# Tuning an antibody Fv against an Aspergillus Apple domain

This site on an Apple domain-containing protein from Aspergillus poses a mixed chemical problem. Aromatic side chains lie between basic residues on one side and acidic residues on the other, next to a glycine-rich turn that offers mostly backbone. A binder has to cover the greasy surface without burying polar groups unpaired.

Target: MLFTTSLLHLAAIFCSLTLATASADCLSELTYNEFASFNGAPITFKYGLLNATACGQYCERVKGCQAWSYVEGGGECDLYSSPALSTTVIHQFAHGRCSDSPVEQN

Starting Fv: VH: DVHLQESGPGLVKPSQSLSLTCYVTGYSITSGFILTWIRQFPGNKLEWMGYIDLLGDPLYNPSLKNRISITRDTSKNQFFLKLNSVTAEDTASYYCAAILGRYGHGMDYWGQGTTLTVSS VL: QIVLTQSPAIMSASPGEKVTLTCSASSTINSYFFYWYQQKPGSSPKLWIYSASNLASGVPARFSGSGSGTSYSLTISSLEAEDGASYFCHQLSYGLETFGGGTKLEIK

The predicted pose of the binder on its target:
Amino acid sequence: MLFTTSLLHLAAIFCSLTLATASADCLSELTYNEFASFNGAPITFKYGLLNATACGQYCERVKGCQAWSYVEGGGECDLYSSPALSTTVIHQFAHGRCSDSPVEQN
Amino acid sequence: DVHLQESGPGLVKPSQSLSLTCYVTGYSITSGFILTWIRQFPGNKLEWMGYIDLLGDPLYNPSLKNRISITRDTSKNQFFLKLNSVTAEDTASYYCAAILGRYGHGMDYWGQGTTLTVSS
Amino acid sequence: QIVLTQSPAIMSASPGEKVTLTCSASSTINSYFFYWYQQKPGSSPKLWIYSASNLASGVPARFSGSGSGTSYSLTISSLEAEDGASYFCHQLSYGLETFGGGTKLEIK
């Protein structure tokens, strides 16, 4: 009886650990007041996002998003499939990129 | 070429729901950026109603938030507007529009519009 | 809510005249998210100017846009008969999209 209960708890723990995939983290490299230039058009965009954090979270939900750019005022969020080529200090912009998940980034 | 066309019942009674369909051709709505509903009242005033994004998540005009639903059917390449509890003040021409990013967040393409009258 | 005010509501002018349409915002907006639409009777609006100063494709070079903050304008350097239409300003600020009431430009 006690062994079966312990095995179920261990199985649940292992099941949680084996089911846990690292979420894409697109917020760990968030940078304010910086414009990022990219090689090509965004894979998608939207507007009306209240802050840069929301843009990074949107990138986490969109397949293939590896980097993002946010513009204050209208709350524009542009999503990209590759990292930025360069950056320049400009007020009202923010950007970030996704850290590695268990799946290769490149 | 991208083309949008609205379709709806033309007439709705007060307290009922209006439902509109936007038919999209020449463009896949799963490749799109932003799909939008706008209405124009008698007297020509325009009101943005809301949009639906690439993932199918809407953003609504706060003045309509408790009455509005924007959805899509990707297999039919269509998106929809539902507005509940209508009154005569909802009488307007209704447009669907798309933002494809060619002109920033400007609405690149508009349907022809459809008039919807709320009358008993 | 940001209120856009267009004055006058109706304007008349003759071919060849310079025409300036104005749009005032109740608070500062980012001009990157400011637009003008042209609408002819019986037709849907058409994007005319984007990000305050850039002409949409097919818009004649006699049109120009300018402004920042709370004050924006659309100018027609030499009016032509085909320019008779209603012109609407539009802005978006964090999902709070609004249109101006429009200016109807009538050709004398």

All structures, contacts and changes in binding here are computed predictions, not lab measurements. Binder residues carry HC (heavy chain) or LC (light chain), and unprefixed residues are the target's. Numbering runs sequentially along each chain. Each mutant is built on and compared with the reference, the best design so far.

## HC L55V

HC Leu55 in CDR-H2 lies against Tyr58, Arg61 and Val62. With valine there, the mutant scores level with the reference and is not kept. Valine reaches only Tyr58, which HC Asp53 now touches too, so the lost contacts may be minor or offset.

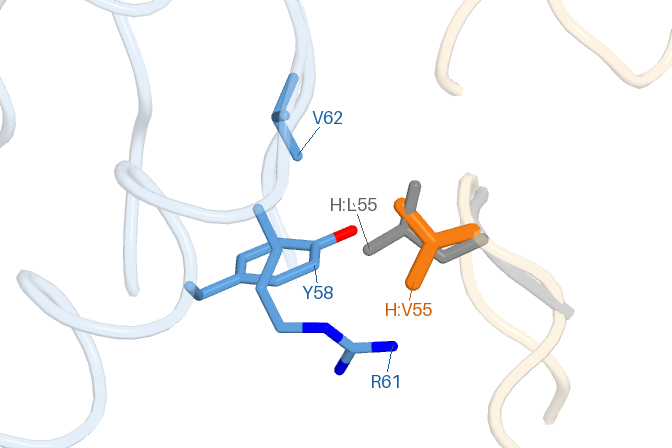
HC L55V beside Tyr58, Arg61 and Val62, with the old side chain gray, the new one orange and target residues blue. Here and below, any dashes link polar atoms that lie close in one sampled model; the discussion ignores those that don't recur across predictions.

## HC G104R

HC Gly104 in CDR-H3 has no consistent target contact. Swapping in arginine leaves the score about unchanged, and glycine stays. Arginine finds no stable partner either, which probably explains the result, despite added contacts from LC Tyr32 and LC Tyr94.

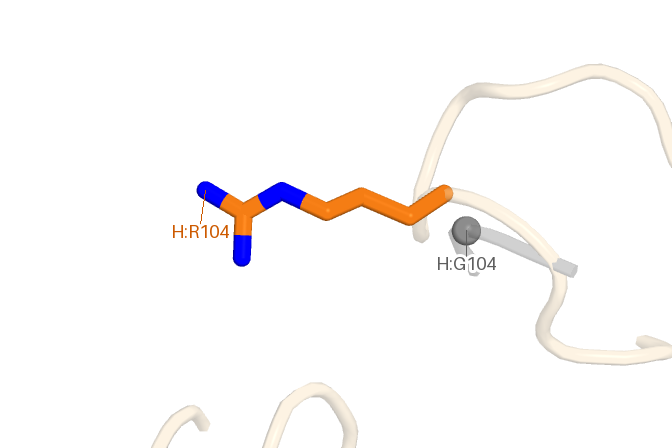
HC G104R, with no target residue close enough to draw.

## HC L54Y

Tyrosine replaces HC Leu54, a CDR-H2 residue resting on Thr44. This mutant scores above the reference and takes its place. The ring keeps Thr44 and adds Ile43 and Val62, so the likely benefit is broader coverage of nonpolar surface.

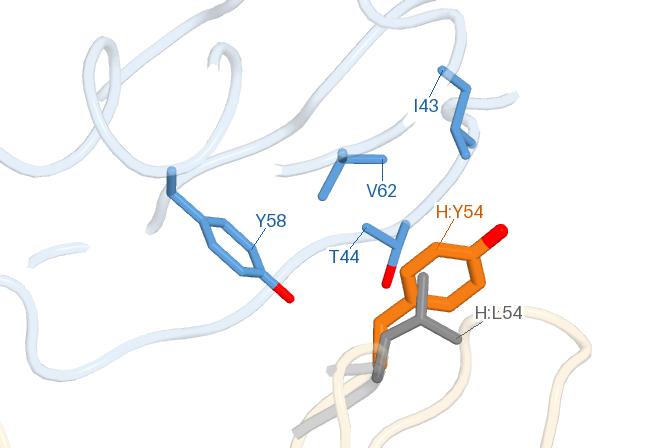
HC L54Y with Ile43, Thr44, Tyr58 and Val62.

## HC L59Y

HC Leu59, also in CDR-H2, only grazes Tyr47 and Gly48. The tyrosine mutant roughly ties the reference and is dropped. It hydrogen-bonds to Lys46 and gains contacts elsewhere, but HC Tyr51 and HC His105 lose packing against Tyr47. These changes may cancel out.

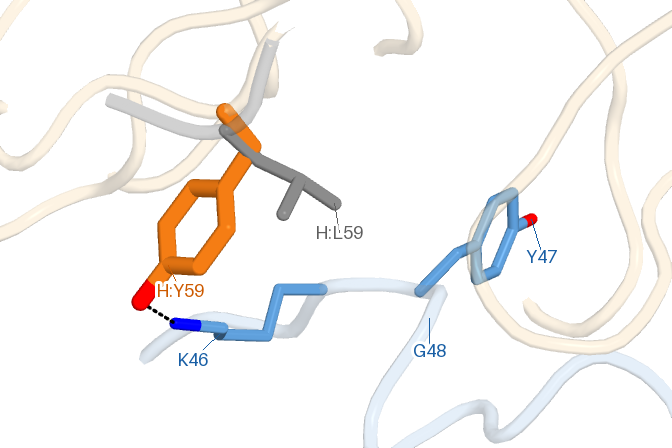
HC L59Y near Lys46, Tyr47 and Gly48.

## HC Y51L

HC Tyr51 in CDR-H2 presses against Lys46 and Tyr47 and hydrogen-bonds to the Tyr47 backbone. Leucine here scores far below the reference, so tyrosine stays.

Leucine still touches Tyr47 but gives up the hydrogen bond and the Lys46 contact. HC Gly32, HC Ile34 and HC Tyr54 also lose contacts, although HC Asp57 gains a salt bridge to Lys46. The aromatic side chain probably helps seat this whole part of the heavy chain.

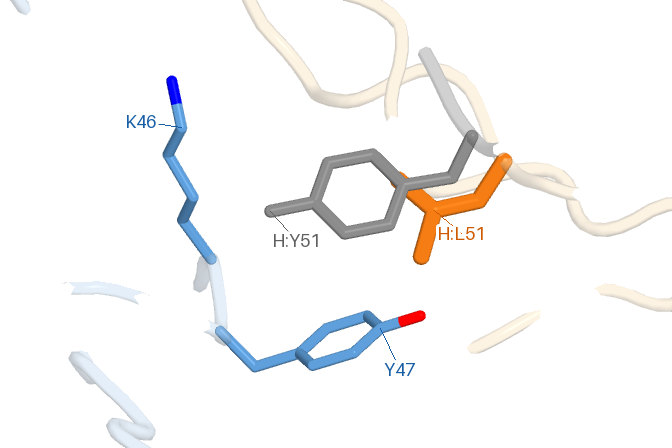
HC Y51L against Lys46 and Tyr47.

## HC I99V

This swap trims a carbon from HC Ile99, which meets Phe45 and Tyr47 from CDR-H3. The score hardly moves, and the reference stands. Valine retains only Phe45, suggesting that reaching Tyr47 from here matters little.

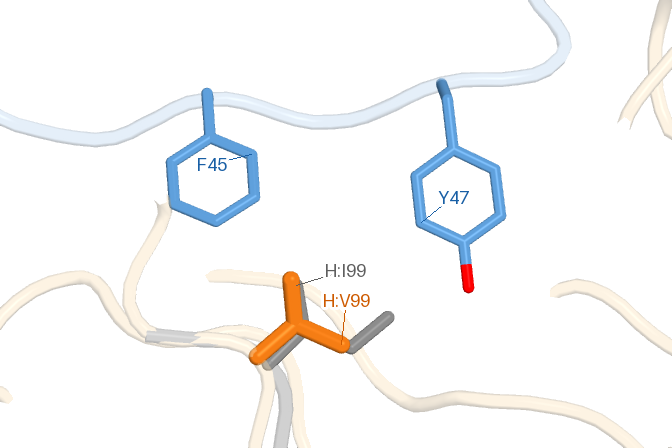
HC I99V beside Phe45 and Tyr47.

## HC D53M, HC Y54Q, HC L55R and LC L92H

In CDR-H2, HC Asp53 forms a salt bridge with Lys46 and touches Tyr58, HC Tyr54 covers Ile43, Thr44 and Val62, and HC Leu55 meets Tyr58, Arg61 and Val62. LC Leu92 in CDR-L3 touches Tyr47. Swapped together, they score far below the reference and are discarded.

The mutant cannot be placed reliably on the target, so its contacts are unknown. Removing an acid and adding arginine near Lys46 and Arg61 is plausibly unfavorable, but no single swap can be blamed.

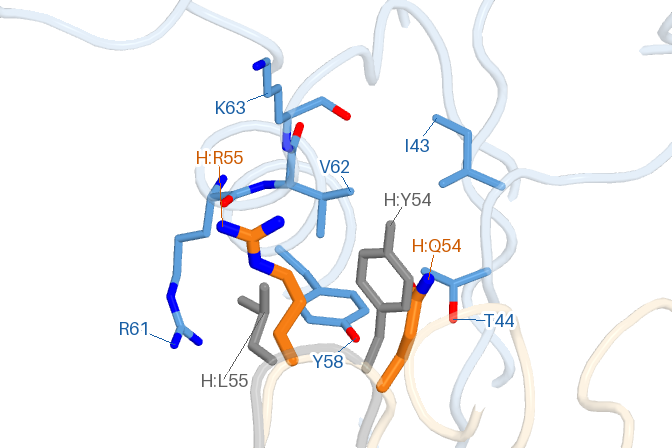
HC Y54Q and HC L55R laid onto the earlier design's pose, near Ile43, Thr44, Tyr58, Arg61 and Val62.

## HC Y103P

Proline replaces HC Tyr103, a CDR-H3 residue with no lasting target contact. The result scores above the reference and is carried forward.

Proline nestles against Pro42, Phe45 and Asp78, while the neighboring HC Gly104 backbone hydrogen-bonds to Tyr47 and Glu76. Some contacts disappear, including the HC Gly32 bond to Thr44. Because proline restricts backbone rotation, it may favor a loop shape that fits the target better.

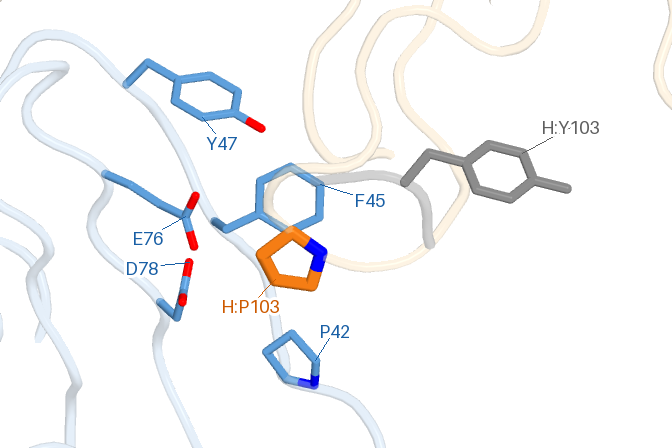
HC Y103P, with the old binder laid onto the new pose, among Pro42, Phe45, Tyr47, Glu76 and Asp78.

## HC Y51F, HC G101D, LC F33Y and LC G95R

HC Tyr51 touches Lys46 and bonds to the Tyr47 backbone, and LC Phe33 in CDR-L1 covers Tyr47, Val71, Gly73, Gly74 and Glu76. HC Gly101 in CDR-H3 skims Phe45, as LC Gly95 in CDR-L3 does Gly48. The combined mutant scores on a par with the reference and is not adopted.

LC Tyr33 adds hydrogen bonds to the backbone of Val71, Gly75 and Glu76. HC Phe51 touches Tyr47 without the hydrogen bond, HC Asp101 and LC Arg95 make little or no contact, and HC Tyr54 loses Ile43 and Val62. Gains may be masking losses. Still, the contrast with HC Y51L hints that the ring there matters more than the hydroxyl.

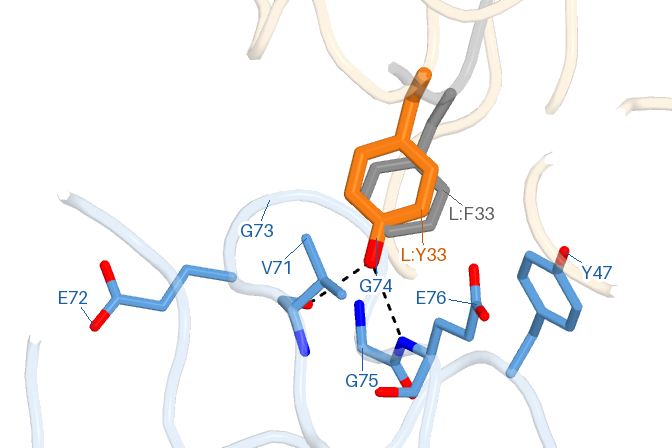
LC F33Y with Tyr47 and the stretch from Val71 to Glu76.

## HC G101K, HC R102G, HC G106L and LC L92I

In CDR-H3, HC Gly101 and HC Arg102 just brush Phe45, and HC Gly106 has no regular partner. LC Leu92 sits against Tyr47. This set scores above the reference, and all four swaps are kept.

HC Lys101 lies along Pro42, Phe45 and Asp78 and forms salt bridges with Glu76 and Asp78. HC Gly102 and HC Leu106 make only glancing contact, LC Ile92 keeps Tyr47, and HC Pro103 shifts from Pro42 and Phe45 toward Gly40. Lysine is an attractive explanation, since its hydrocarbon stem suits the rings and its charged tip suits the acids, but it is not tested alone.

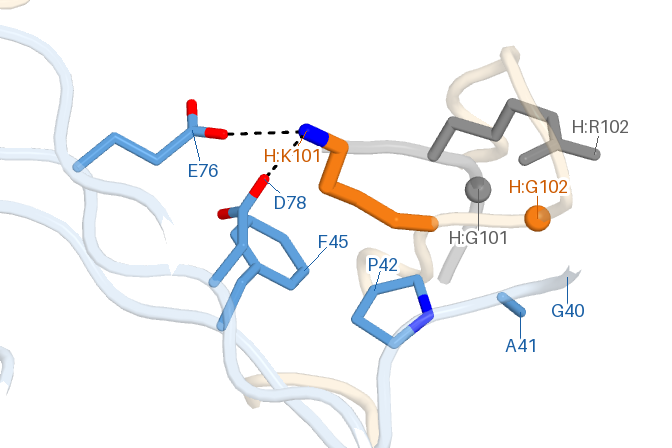
HC G101K and HC R102G near Gly40, Ala41, Pro42, Phe45, Glu76 and Asp78.

## HC I34V, HC Y54V, LC Y94A and LC E97Q

HC Ile34 in CDR-H1 contacts Phe45 and Tyr47, and HC Tyr54 spans Ile43, Thr44 and Val62. In CDR-L3, LC Tyr94 covers Leu50 and Gly73 to Gly75, hydrogen-bonding to that turn, while LC Glu97 grazes Tyr47. The mutant scores about the same as the reference, which stays.

HC Val34 keeps only Phe45, HC Val54 only Thr44, and LC Ala94 only a backbone bond to Gly73. LC Gln97 remains peripheral. The contacts do not explain why so much lost packing is tolerated.

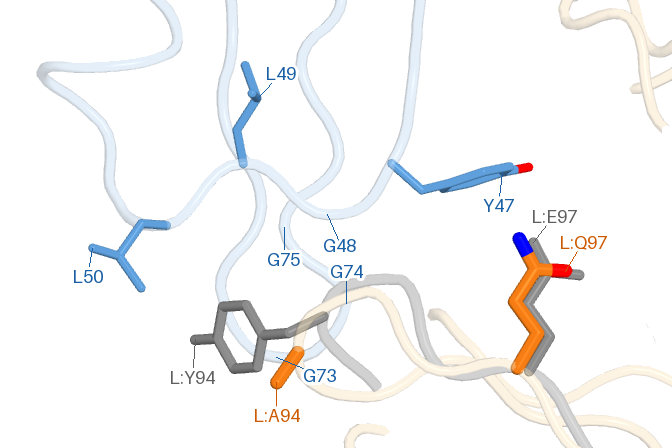
LC Y94A and LC E97Q beside Tyr47 to Leu50 and Gly73 to Gly75.

## HC L100V

HC Leu100 in CDR-H3 has only marginal contact with Phe45. Valine makes no real difference to the score and is not retained. It stays just as marginal, so this side chain probably contributes little directly.

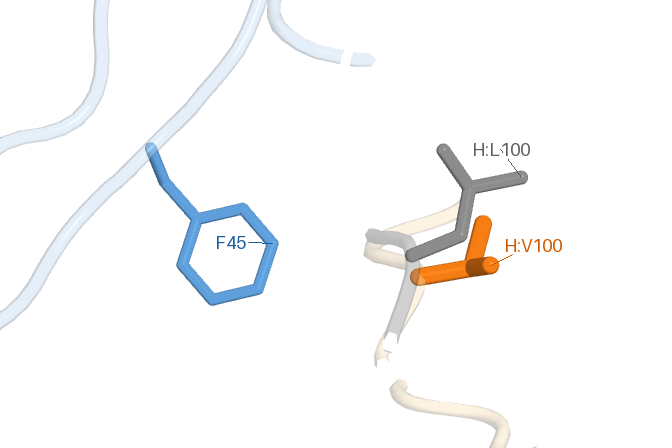
HC L100V near Phe45.

## LC I92L

LC Ile92, which rests on Tyr47, reverts to leucine. The two versions score alike, and isoleucine remains. Leucine touches Tyr47 as well, which suggests that the earlier four-swap gain comes from the CDR-H3 changes.

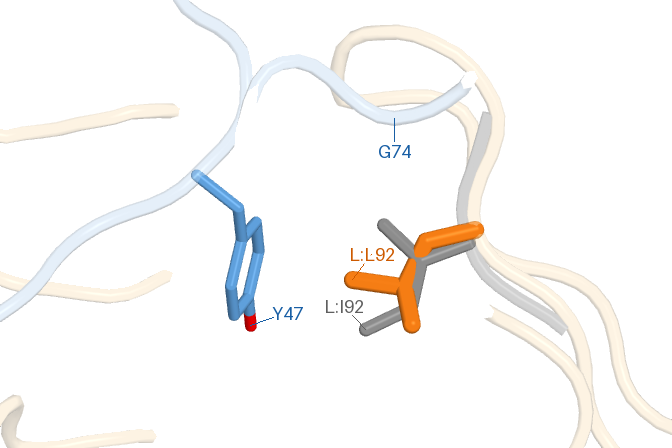
LC I92L with Tyr47 and Gly74.

## LC S93G

Glycine replaces LC Ser93, a CDR-L3 residue lightly touching Gly73 and Gly74. The mutant scores close to the reference and is set aside. Glycine makes the same faint contacts, while LC Tyr94 gains Leu49 and loses its backbone-to-backbone bond with Gly73, apparently an even trade.

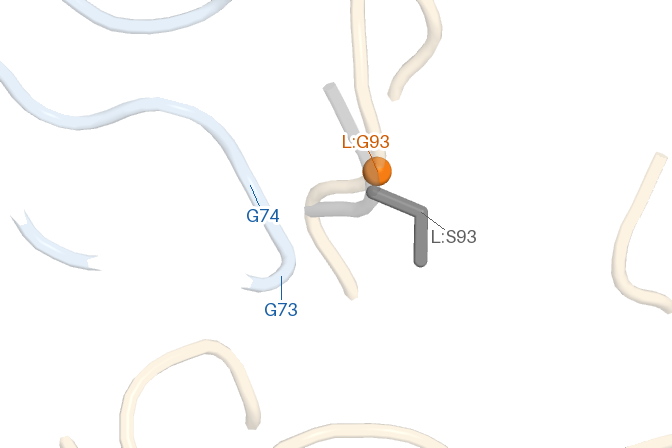
LC S93G next to Gly73 and Gly74.

## HC G32N, HC K101Y, LC F33K and LC Y94N

HC Gly32 in CDR-H1 bonds to Thr44 through its backbone, and HC Lys101 pairs with Glu76 and Asp78. LC Phe33 and LC Tyr94 both cover the glycine-rich turn, reaching Tyr47 and Leu50 respectively. With all four swapped, the score falls far below the reference, and none is kept.

No dependable model of the complex emerges. Losing the salt bridges along with both light-chain rings is a plausible cause, though the individual effects cannot be separated.

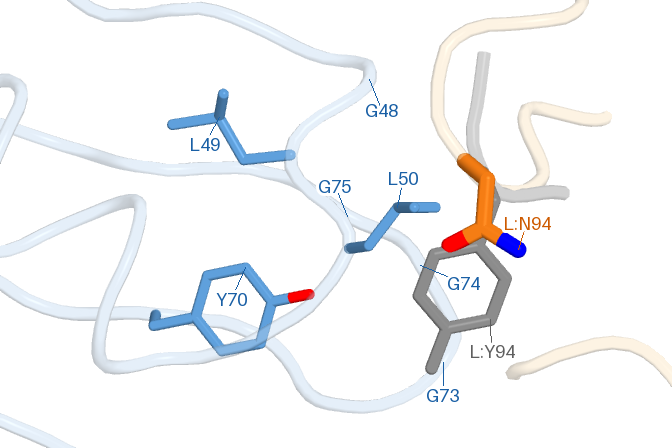
LC Y94N near Gly48 to Leu50, Tyr70 and Gly73 to Gly75.

## What this target wants from a binder

The best design carries HC L54Y, HC G101K, HC R102G, HC Y103P, HC G106L and LC L92I. It scores far above the start, and its interface is predicted with confidence.

Final Fv: VH: DVHLQESGPGLVKPSQSLSLTCYVTGYSITSGFILTWIRQFPGNKLEWMGYIDYLGDPLYNPSLKNRISITRDTSKNQFFLKLNSVTAEDTASYYCAAILKGPGHLMDYWGQGTTLTVSS VL: QIVLTQSPAIMSASPGEKVTLTCSASSTINSYFFYWYQQKPGSSPKLWIYSASNLASGVPARFSGSGSGTSYSLTISSLEAEDGASYFCHQISYGLETFGGGTKLEIK

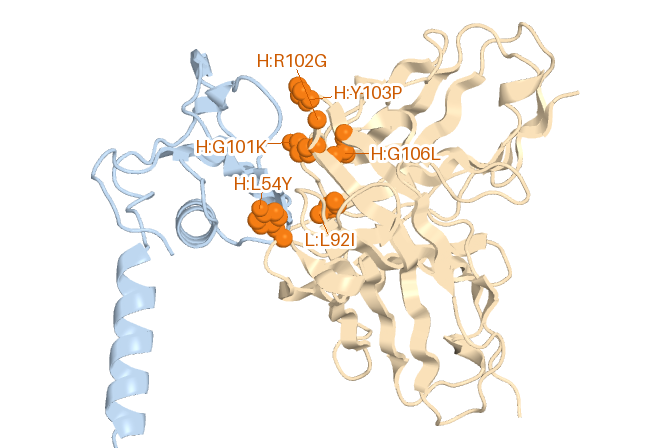
The final complex, with the target pale blue, the binder pale orange and side chains that differ from the start as orange spheres.

In CDR-H2, the predictions favor an aromatic residue at HC 51 against Tyr47, and tyrosine over leucine at HC 54 across Ile43, Thr44 and Val62, although valine there is tolerated in one combination. HC Asp53 and HC Asp57 supply acids for Lys46 and Arg61.

In CDR-H3, they favor proline at HC 103 and the set of swaps that brings HC Lys101 to Glu76 and Asp78. Aliphatic side chains at HC 34, HC 99 and LC 92 cover Phe45 and Tyr47, with some latitude in shape. The glycine-rich turn is met by a ring at LC 33 and by the backbone of LC 94, whose own ring appears dispensable in one mutant.

The predictions disfavor leucine at HC 51, and combinations that remove a salt bridge while replacing interface rings with polar or charged side chains.